# Fitting a minibinder to an NAD-dependent dehydratase

How does a small helical protein hold on to a surface that offers few polar groups? This site, on a bacterial NAD-dependent dehydratase, centres on a helical patch of methionines and aromatic rings, with strand residues and an arginine nearby. A binder has to accommodate both kinds of chemistry while keeping its own fold. Every structure and outcome here is computed, and none is measured.

Target sequence: MTSTNHVVLGTGAIGRAIAEELINRRESVCMVNRSGKMDEAPAGVDVVASDLYDQAKVREVTRNAKVVYQSAQPKYSEWAQKFPALQKSIIDGLTDSKAKLVIVENMYMYGDTNGTPLTENMPYNAHTRKGKVRGEISTAAFEAHRAGKVRVAAGRGSDFFGAWGLPTAVMGERTFYPMLEGKAAQLIGNVDIPHTHTYIPDFGKALVILGERDEADGQTWHVPNDMPRITQREMVAIIAEEMGVEPKLSSMGKLMMWMGGFFIPEAKEVVEMMYEFEKPFIVDSTKFESTFNMNATPMREAIKRTVAWYKSHPLKYR

Starting binder, 65 residues: MTLREALIEFLKPQGFTKEQEQELIDYFEDFVKKHGEKKGKRTLAEMYREKGMVGKNKKAEKFLS

Predicted starting complex, target first:
């Protein structure tokens, strides 16, 4: 009989980063997705099949957990239809459990702050469909916490980069793979304004800390980010130095993205988020850093490790 | 008139570089290959409406109607 103290819901990049951090800490952990299968699953981690839209199944797979990490999400284009039901199922499945629920979140609920750095005390003013969904499901989780149904903490990351972040990461396959071939990084919006990025392993570590520490309970936390005022051009320059190539780049503006959205559904979903790429987008993580004495991995080190990962995982092996 | 020609007429006033125009043409033609010319036509008509180009090119408008 196995009893795991930590359950990670979802097997994407952040779920993997959480599980890997827990293994490094010698904790027992299992991961959950619909199929029970995962490419290159972390050593020593069972992957369990479950339908997370069914609260009884959620209760079953989490019944012995001390900490449950919610990193599961529907497809980007299906958030409005599916994300509230998914979050509700997970909350209902954990109601009256002794487990703490640590939720992986992004920054969309704040909306367009017109370049003002984001802090956790800012209101949820999203004008976008996706931002409204994120605000709705976060609010529901903390209402459940305040009602005594389940202990909740949330960790919020910006656009993330690193190992396993291939599918839709802004600093991902459209940046690293072309650059390895000496071609242009394919970026978004104004490449010369600040845009905060979150390193995937730092996100995983921060979420584990939120699970460990009672100070995290009932609060939202911006996870640590290095160089929060870095521009896309500056980040490409560092990547190019690490690769030994020219820092070539191109960028897709709002009009191109809008037109592309008629032909490519994912591009359509990005259009409403273009404000993050046309105005400074700066995340303030000092609350987390001072409370838990954790700083982000230095950007050059994070990029070095990310480049090594892309070199070892060429597209032909996808 | 062809779907490609109607797209090119749409793109002319937008201020794209030649490289950007070609990229959009390629995306559109791939979309038509996958989904059929009827859907391509409806999509392009929607683009004309959303950008306020209805009434600015009578041949394109008639073709897309």
């Amino acid at each position: 009989m196995t009893s795991t103290n930590h359950v990670v819901l979802g097997t994407g990049a952040i779920g993997r980063a959480i599980a890997e951090e827990l293994i490094n800490r010698r904790e027992s952990v299992c991961m959950v997705n619909r199929s029970g299968k995962m490419d290159e699953a972390p050593a020593g981690v069972d992957v369990v099949a479950s339908d997370l839209y069914d609260q009884a199944k959620v209760r079953e797979v989490t019944r012995n957990a001390k900490v449950v990490y919610q990193s599961a999400q529907p497809k980007y284009s299906e958030w409005a239809q599916k994300f509230p039901a998914l979050q509700k199922s997970i909350i209902d499945g954990l109601t009256d459990s002794k487990a703490k629920l640590v939720i992986v979140e992004n920054m969309y609920m704040y909306g367009d702050t017109n370049g003002t750095p984001l802090t956790e005390n800012m209101p949820y003013n999203a004008h976008t469909r996706k931002g409204k969904v994120r605000g709705e499901i976060s609010t529901a989780a903390f209402e459940a916490h305040r009602a005594g149904k389940v202990r909740v903490a949330a960790g919020r990351g910006s656009d993330f980069f690193g190992a396993w972040g291939l599918p839709t990461a802004v600093m991902g396959e459209r940046t690293f793979y072309p650059m390895l071939e000496g071609k242009a990084a394919q970026l978004i919006g104004n490449v010369d304004i600040p845009h905060t990025h979150t390193y995937i392993p730092d996100f995983g570590k921060a979420l584990v800390i939120l699970g460990e520490r009672d100070e995290a309970d009932g609060q939202t936390w911006h996870v640590p980010n290095d160089m929060p005022r870095i521009t896309q051009r500056e980040m490409v320059a560092i990547i190019a130095e690490e690769m030994g190539v020219e820092p070539k780049l191109s960028s897709m503006g709002k009009l191109m993205m809008w037109m592309g959205g008629f032909f490519i559904p994912e591009a359509k979903e990005v259009v409403e988020m273009m404000y993050e790429f046309e105005k400074p987008f700066i995340v303030d993580s000092t609350k987390f850093e001072s409370t838990f004495n954790m700083n982000a991995t230095p950007m050059r080190e994070a990029i070095k490790r990310t480049v090594a990962w892309y070199k070892s995982h060429p597209l032909k092996y996808r | 008139m062809t779907l490609r020609e109607a797209l090119i007429e749409f793109l002319k006033p937008q201020g794209f570089t030649k490289e950007q125009e070609q990229e959009l043409i390629d995306y559109f033609e791939d979309f038509v290959k996958k989904h059929g010319e009827k859907k391509g036509k409806r999509t392009l008509a929607e683009m004309y409406r959303e950008k306020g180009m209805v009434g600015k090119n009578k041949k394109a408008e008639k073709f897309l109607s």

In the starting model, binder Phe10, Leu11, Phe16, Gln20, Glu23 and Leu24 gather around target Leu255, Met256, Trp258 and Met259. Binder Tyr27, Phe28 and Phe31 meet target Phe263, while the binder's third helix lies along target Trp258, Phe262 and Phe263. This design is the first running best.

## 1. Phe28Trp

Q: Would swapping the running best for the Phe28Trp design improve predicted binding?

A: No, it is a setback. Binder Phe28, in helix 2, rests against target Phe263. With tryptophan there, the binder cannot be placed reliably on the target. The larger ring may not fit a space that suits phenylalanine, and Phe28 stays.

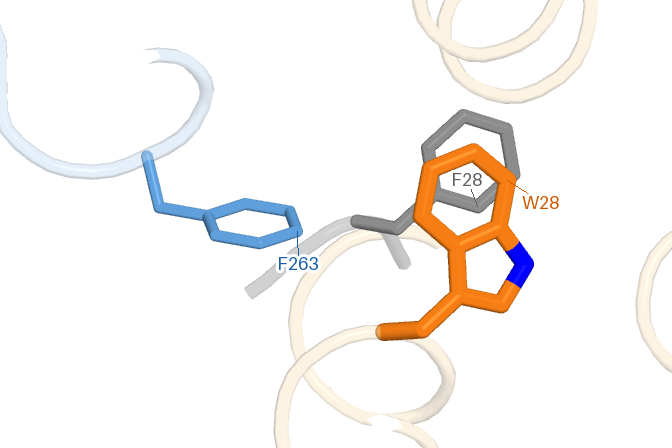
Phe28Trp beside target Phe263, with the old side chain gray, the new one orange and the target residue blue. Only one of the repeated predictions is pictured each time, with dashes for its possible hydrogen bonds; a bond that most other predictions lack is treated as absent in the text.

## 2. Leu24Val

Q: Is Leu24Val predicted to let the binder engage the target more strongly?

A: No, less strongly. Binder Leu24 reaches from helix 2 to target Met256 and Met259, whereas the valine design has no dependable bound arrangement. Valine is also nonpolar, but its shorter reach and lower helix propensity may both count against it. Leucine stays.

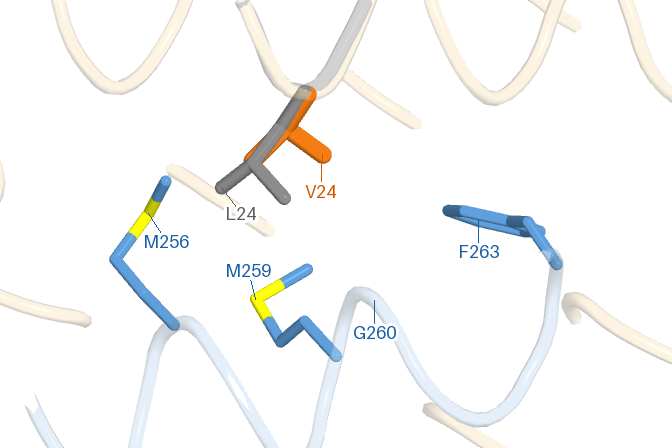
Leu24Val laid onto the earlier design's pose, with target Met256, Met259, Gly260 and Phe263.

## 3. Lys18Pro

Q: Does Lys18Pro weaken the modelled interaction between binder and target?

A: No, the interaction is essentially unaffected. Neither residue at binder position 18 keeps a steady contact with the target. Proline often disrupts helices, but this position lies near the start of helix 2, where it is probably easier to tolerate. The change is not carried forward.

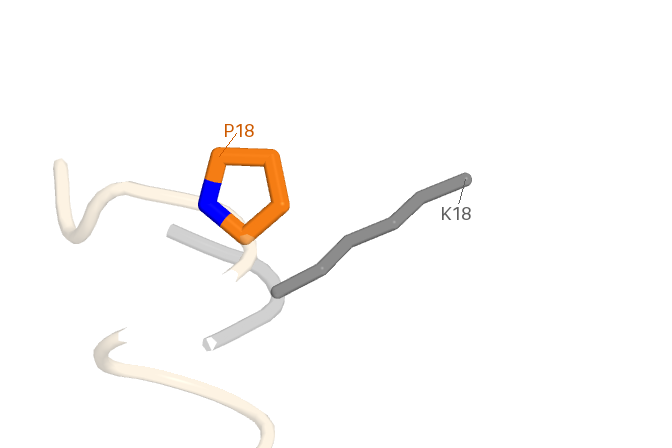
Lys18Pro, with no target residue close enough to be drawn.

## 4. Glu23Tyr

Q: Does the Glu23Tyr design represent an improvement in computed binding?

A: No, it is neither better nor worse. Binder Glu23, in helix 2, leans on target Met256, while tyrosine only grazes target Met256 and Arg174. The ring offers more nonpolar surface but seems to bury little of it. The running best keeps Glu23.

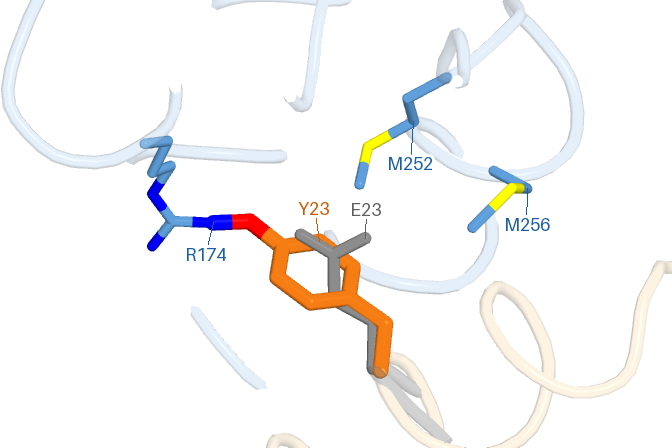
Glu23Tyr, with the old binder laid onto the new pose, near target Arg174, Met252 and Met256.

## 5. Gln20Ile

Q: Would replacing the running best with the Gln20Ile design improve the predicted hold on the target?

A: No, it is a step back. Binder Gln20, in helix 2, lies against target Met256, and with isoleucine no convincing complex emerges. A methionine neighbour might seem to invite a nonpolar residue, but glutamine's shape or polar tip may matter more. The change is dropped.

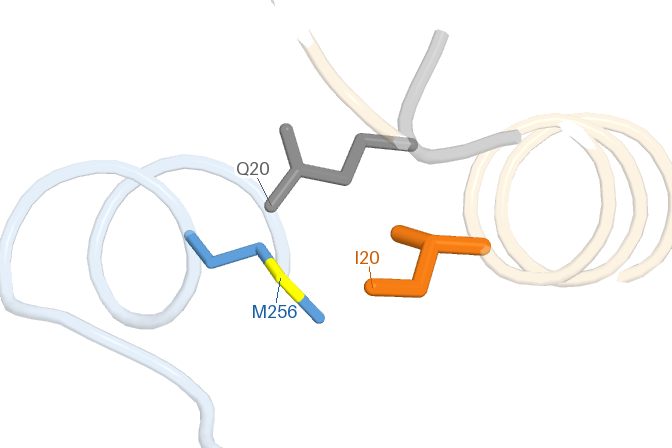
Gln20Ile beside target Met256.

## 6. Leu7Glu

Q: Will Leu7Glu let the binder engage the target more strongly in the model?

A: No, less strongly. Binder Leu7, in helix 1, only brushes target Met259, yet glutamate leaves the binder's placement uncertain. So faint a contact hardly explains the result. Perhaps leucine supports the binder's own core, where a charge would be costly. Leu7 stays.

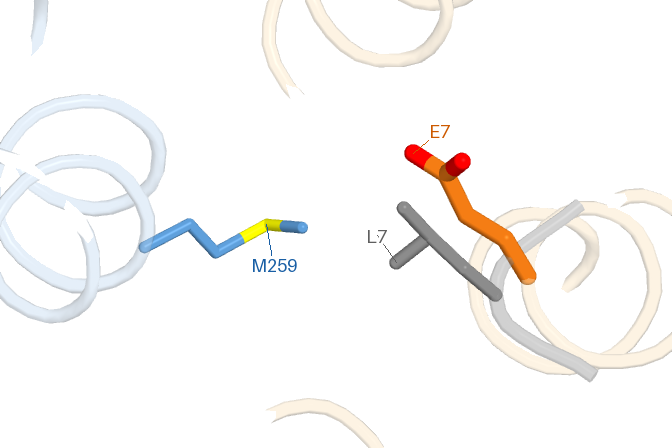
Leu7Glu near target Met259.

## 7. Met47Gln

Q: Does Met47Gln weaken the predicted interaction?

A: Yes, it weakens it. From helix 3, binder Met47 presses against target Phe262 and Phe263, while the glutamine design yields no trustworthy pose. Methionine's flexible, polarizable side chain suits aromatic rings, and an amide of similar size would probably shed water there without gaining hydrogen bonds. Met47 is retained.

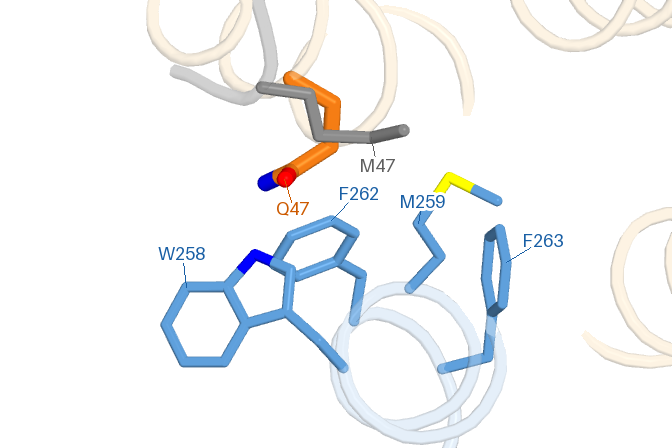
Met47Gln among target Trp258, Met259, Phe262 and Phe263.

## 8. Leu24Lys

Q: Does the Leu24Lys design represent an improvement in predicted binding?

A: No, it is a regression. Lysine replaces the binder leucine that touches target Met256 and Met259, and the complex can no longer be modelled with confidence. Burying a charge beside those methionines is probably unfavorable. Together with the valine result, this suggests that both shape and nonpolar character matter here. The starting design remains the running best.

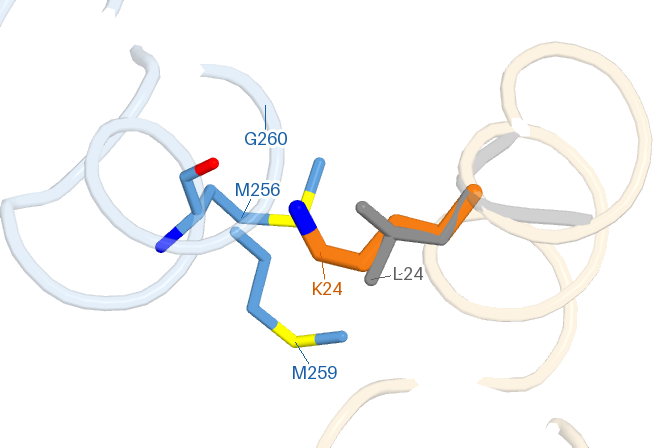
Leu24Lys laid onto the earlier design's pose, with target Met256, Met259 and Gly260.

## 9. Glu50Lys

Q: Would swapping the running best for the Glu50Lys design improve computed binding?

A: Yes, it is a large improvement. Binder Glu50, in helix 3, contacts target Trp258 and Phe262, while lysine keeps only Trp258, so the contacts alone do not explain the gain. An electron-rich tryptophan ring generally prefers a positive neighbour to a negative one, which may contribute. This design becomes the running best.

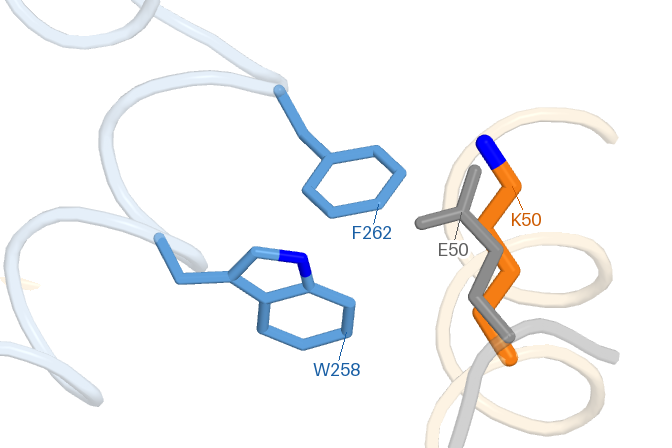
Glu50Lys beside target Trp258 and Phe262.

## 10. Phe10Ile/Lys51Leu

Q: Is Phe10Ile/Lys51Leu expected to let the binder engage the target more strongly?

A: Yes, more strongly. In the running best, binder Phe10 in helix 1 sits against target Met259, which isoleucine only skims. In helix 3, binder Lys51 touches target Leu255 and Trp258, whereas leucine settles on Trp258 and Met259. Binder Leu44 also gains contact with target Phe263.

Leucine may cover this oily surface better than lysine, taking over where the smaller residue at position 10 withdraws. Neither change is tested alone, so the credit belongs to the pair, and both are carried forward.

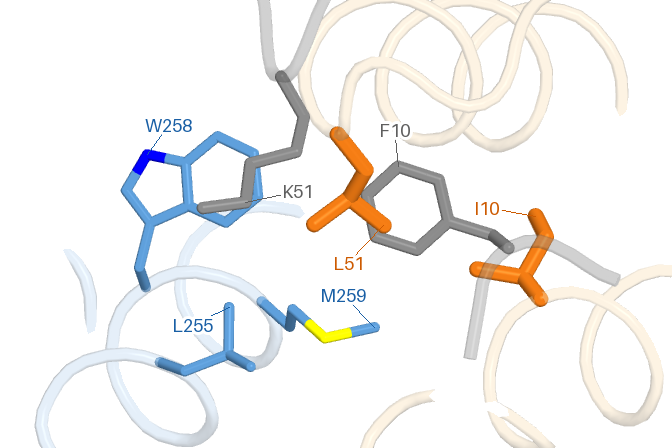
Phe10Ile/Lys51Leu with target Leu255, Trp258 and Met259.

## 11. Glu23Ile

Q: Does Glu23Ile weaken the computed interaction?

A: No, the interaction is predicted to tighten. In the running best, binder Glu23 forms a salt bridge with target Arg174 and touches Met256. Isoleucine gives up the bridge, keeps Met256 and adds target Gln186. Elsewhere, binder Gln14 gains contact with target Met259 as binder Leu11 loses it, and binder Lys50 reaches target Phe262.

Exposed salt bridges are often worth little, and compact isoleucine may nestle where tyrosine only grazed, although tyrosine was tried in a different background. Ile23 joins the running best.

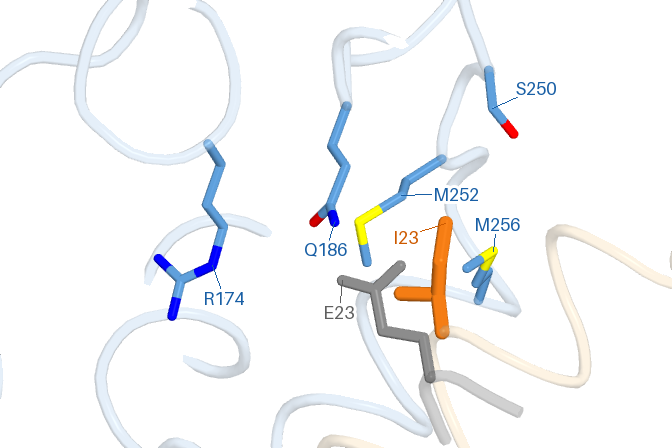
Glu23Ile among target Arg174, Gln186, Ser250, Met252 and Met256.

## 12. Glu19Thr

Q: Does the Glu19Thr design represent an improvement in modelled binding?

A: Yes, it is an improvement. At binder position 19, in helix 2, both residues make only glancing contact with target Ala184 and Ser250, so the local contacts offer no explanation. Binder Tyr27 does gain contact with target Gln186, which may reflect a small resettling of the helix. Thr19 is carried forward.

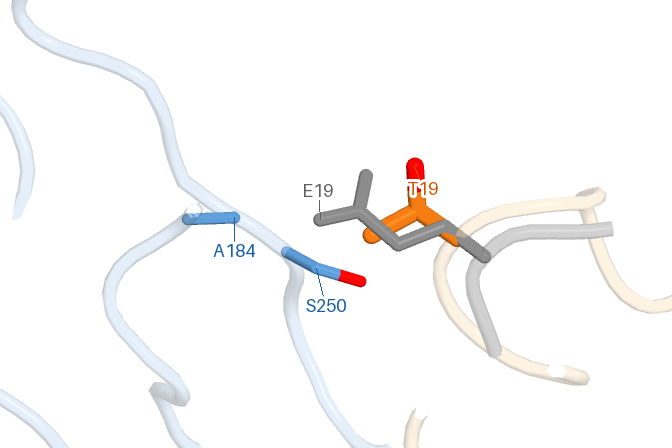
Glu19Thr near target Ala184 and Ser250.

## 13. Gln20Lys

Q: Would trading the running best for the Gln20Lys design improve predicted binding?

A: No, it is a setback. Binder Gln20 now hydrogen-bonds to the backbone of target Ser251 as well as touching Met256. Lysine keeps both interactions, and binder Leu24 gains contact with target Met259, so the contacts do not account for the loss. A charged group may cost more to shield from water than a neutral amide. Gln20 stays.

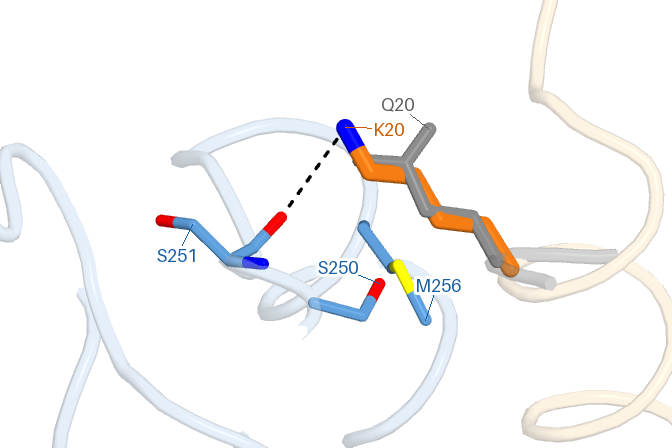
Gln20Lys with target Ser250, Ser251 and Met256.

## 14. Gln20Met

Q: Will Gln20Met let the binder engage the target more strongly in the prediction?

A: No, far less strongly. Binder Met20 still meets target Met256, but its side chain cannot donate a hydrogen bond, and the link to the Ser251 backbone disappears. With isoleucine and lysine also faring worse, the position appears to prefer a neutral, polar side chain. The running best is unchanged.

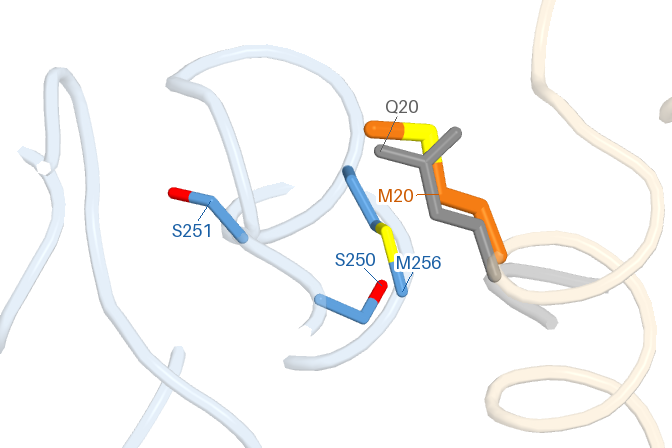
Gln20Met with target Ser250, Ser251 and Met256.

## The overall best and what the target wants

Design 12 is the overall best. It carries Phe10Ile/Glu19Thr/Glu23Ile/Glu50Lys/Lys51Leu, has a confidently modelled interface, and is predicted to bind far better than the start.

Final sequence: MTLREALIEILKPQGFTKTQEQILIDYFEDFVKKHGEKKGKRTLAEMYRKLGMVGKNKKAEKFLS

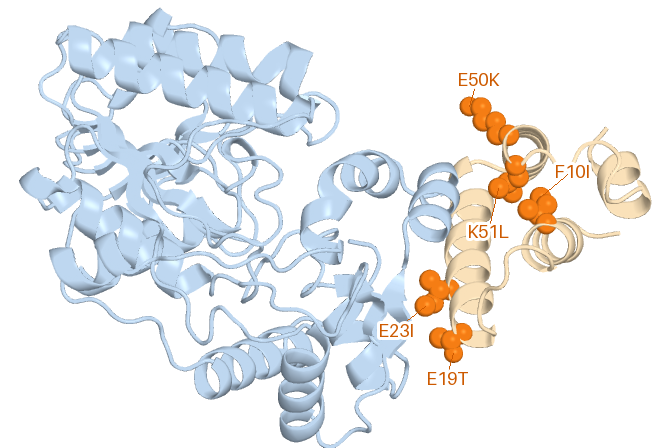
The whole final complex, with the target pale blue, the binder pale orange and the side chains that differ from the start as orange spheres.

The predictions favor a closely fitted, mostly nonpolar cover for the target's helical patch. Binder Phe16, Ile23 and Leu24 surround target Met256, while binder Tyr27, Phe28, Phe31, Thr43, Leu44 and Met47 gather around target Phe263. Beside target Trp258, they favor lysine over glutamate at binder position 50, and Leu51 in combination with Ile10.

Toward the target's strands, they favor uncharged side chains: binder Gln20 hydrogen-bonding to the target's Ser251 backbone, binder Tyr27 hydrogen-bonding to target Gln186, and threonine at binder position 19. In the binder, they argue against glutamate at 7, valine or lysine at 24, a larger ring at 28, an amide at 47, and a nonpolar or positively charged replacement for Gln20.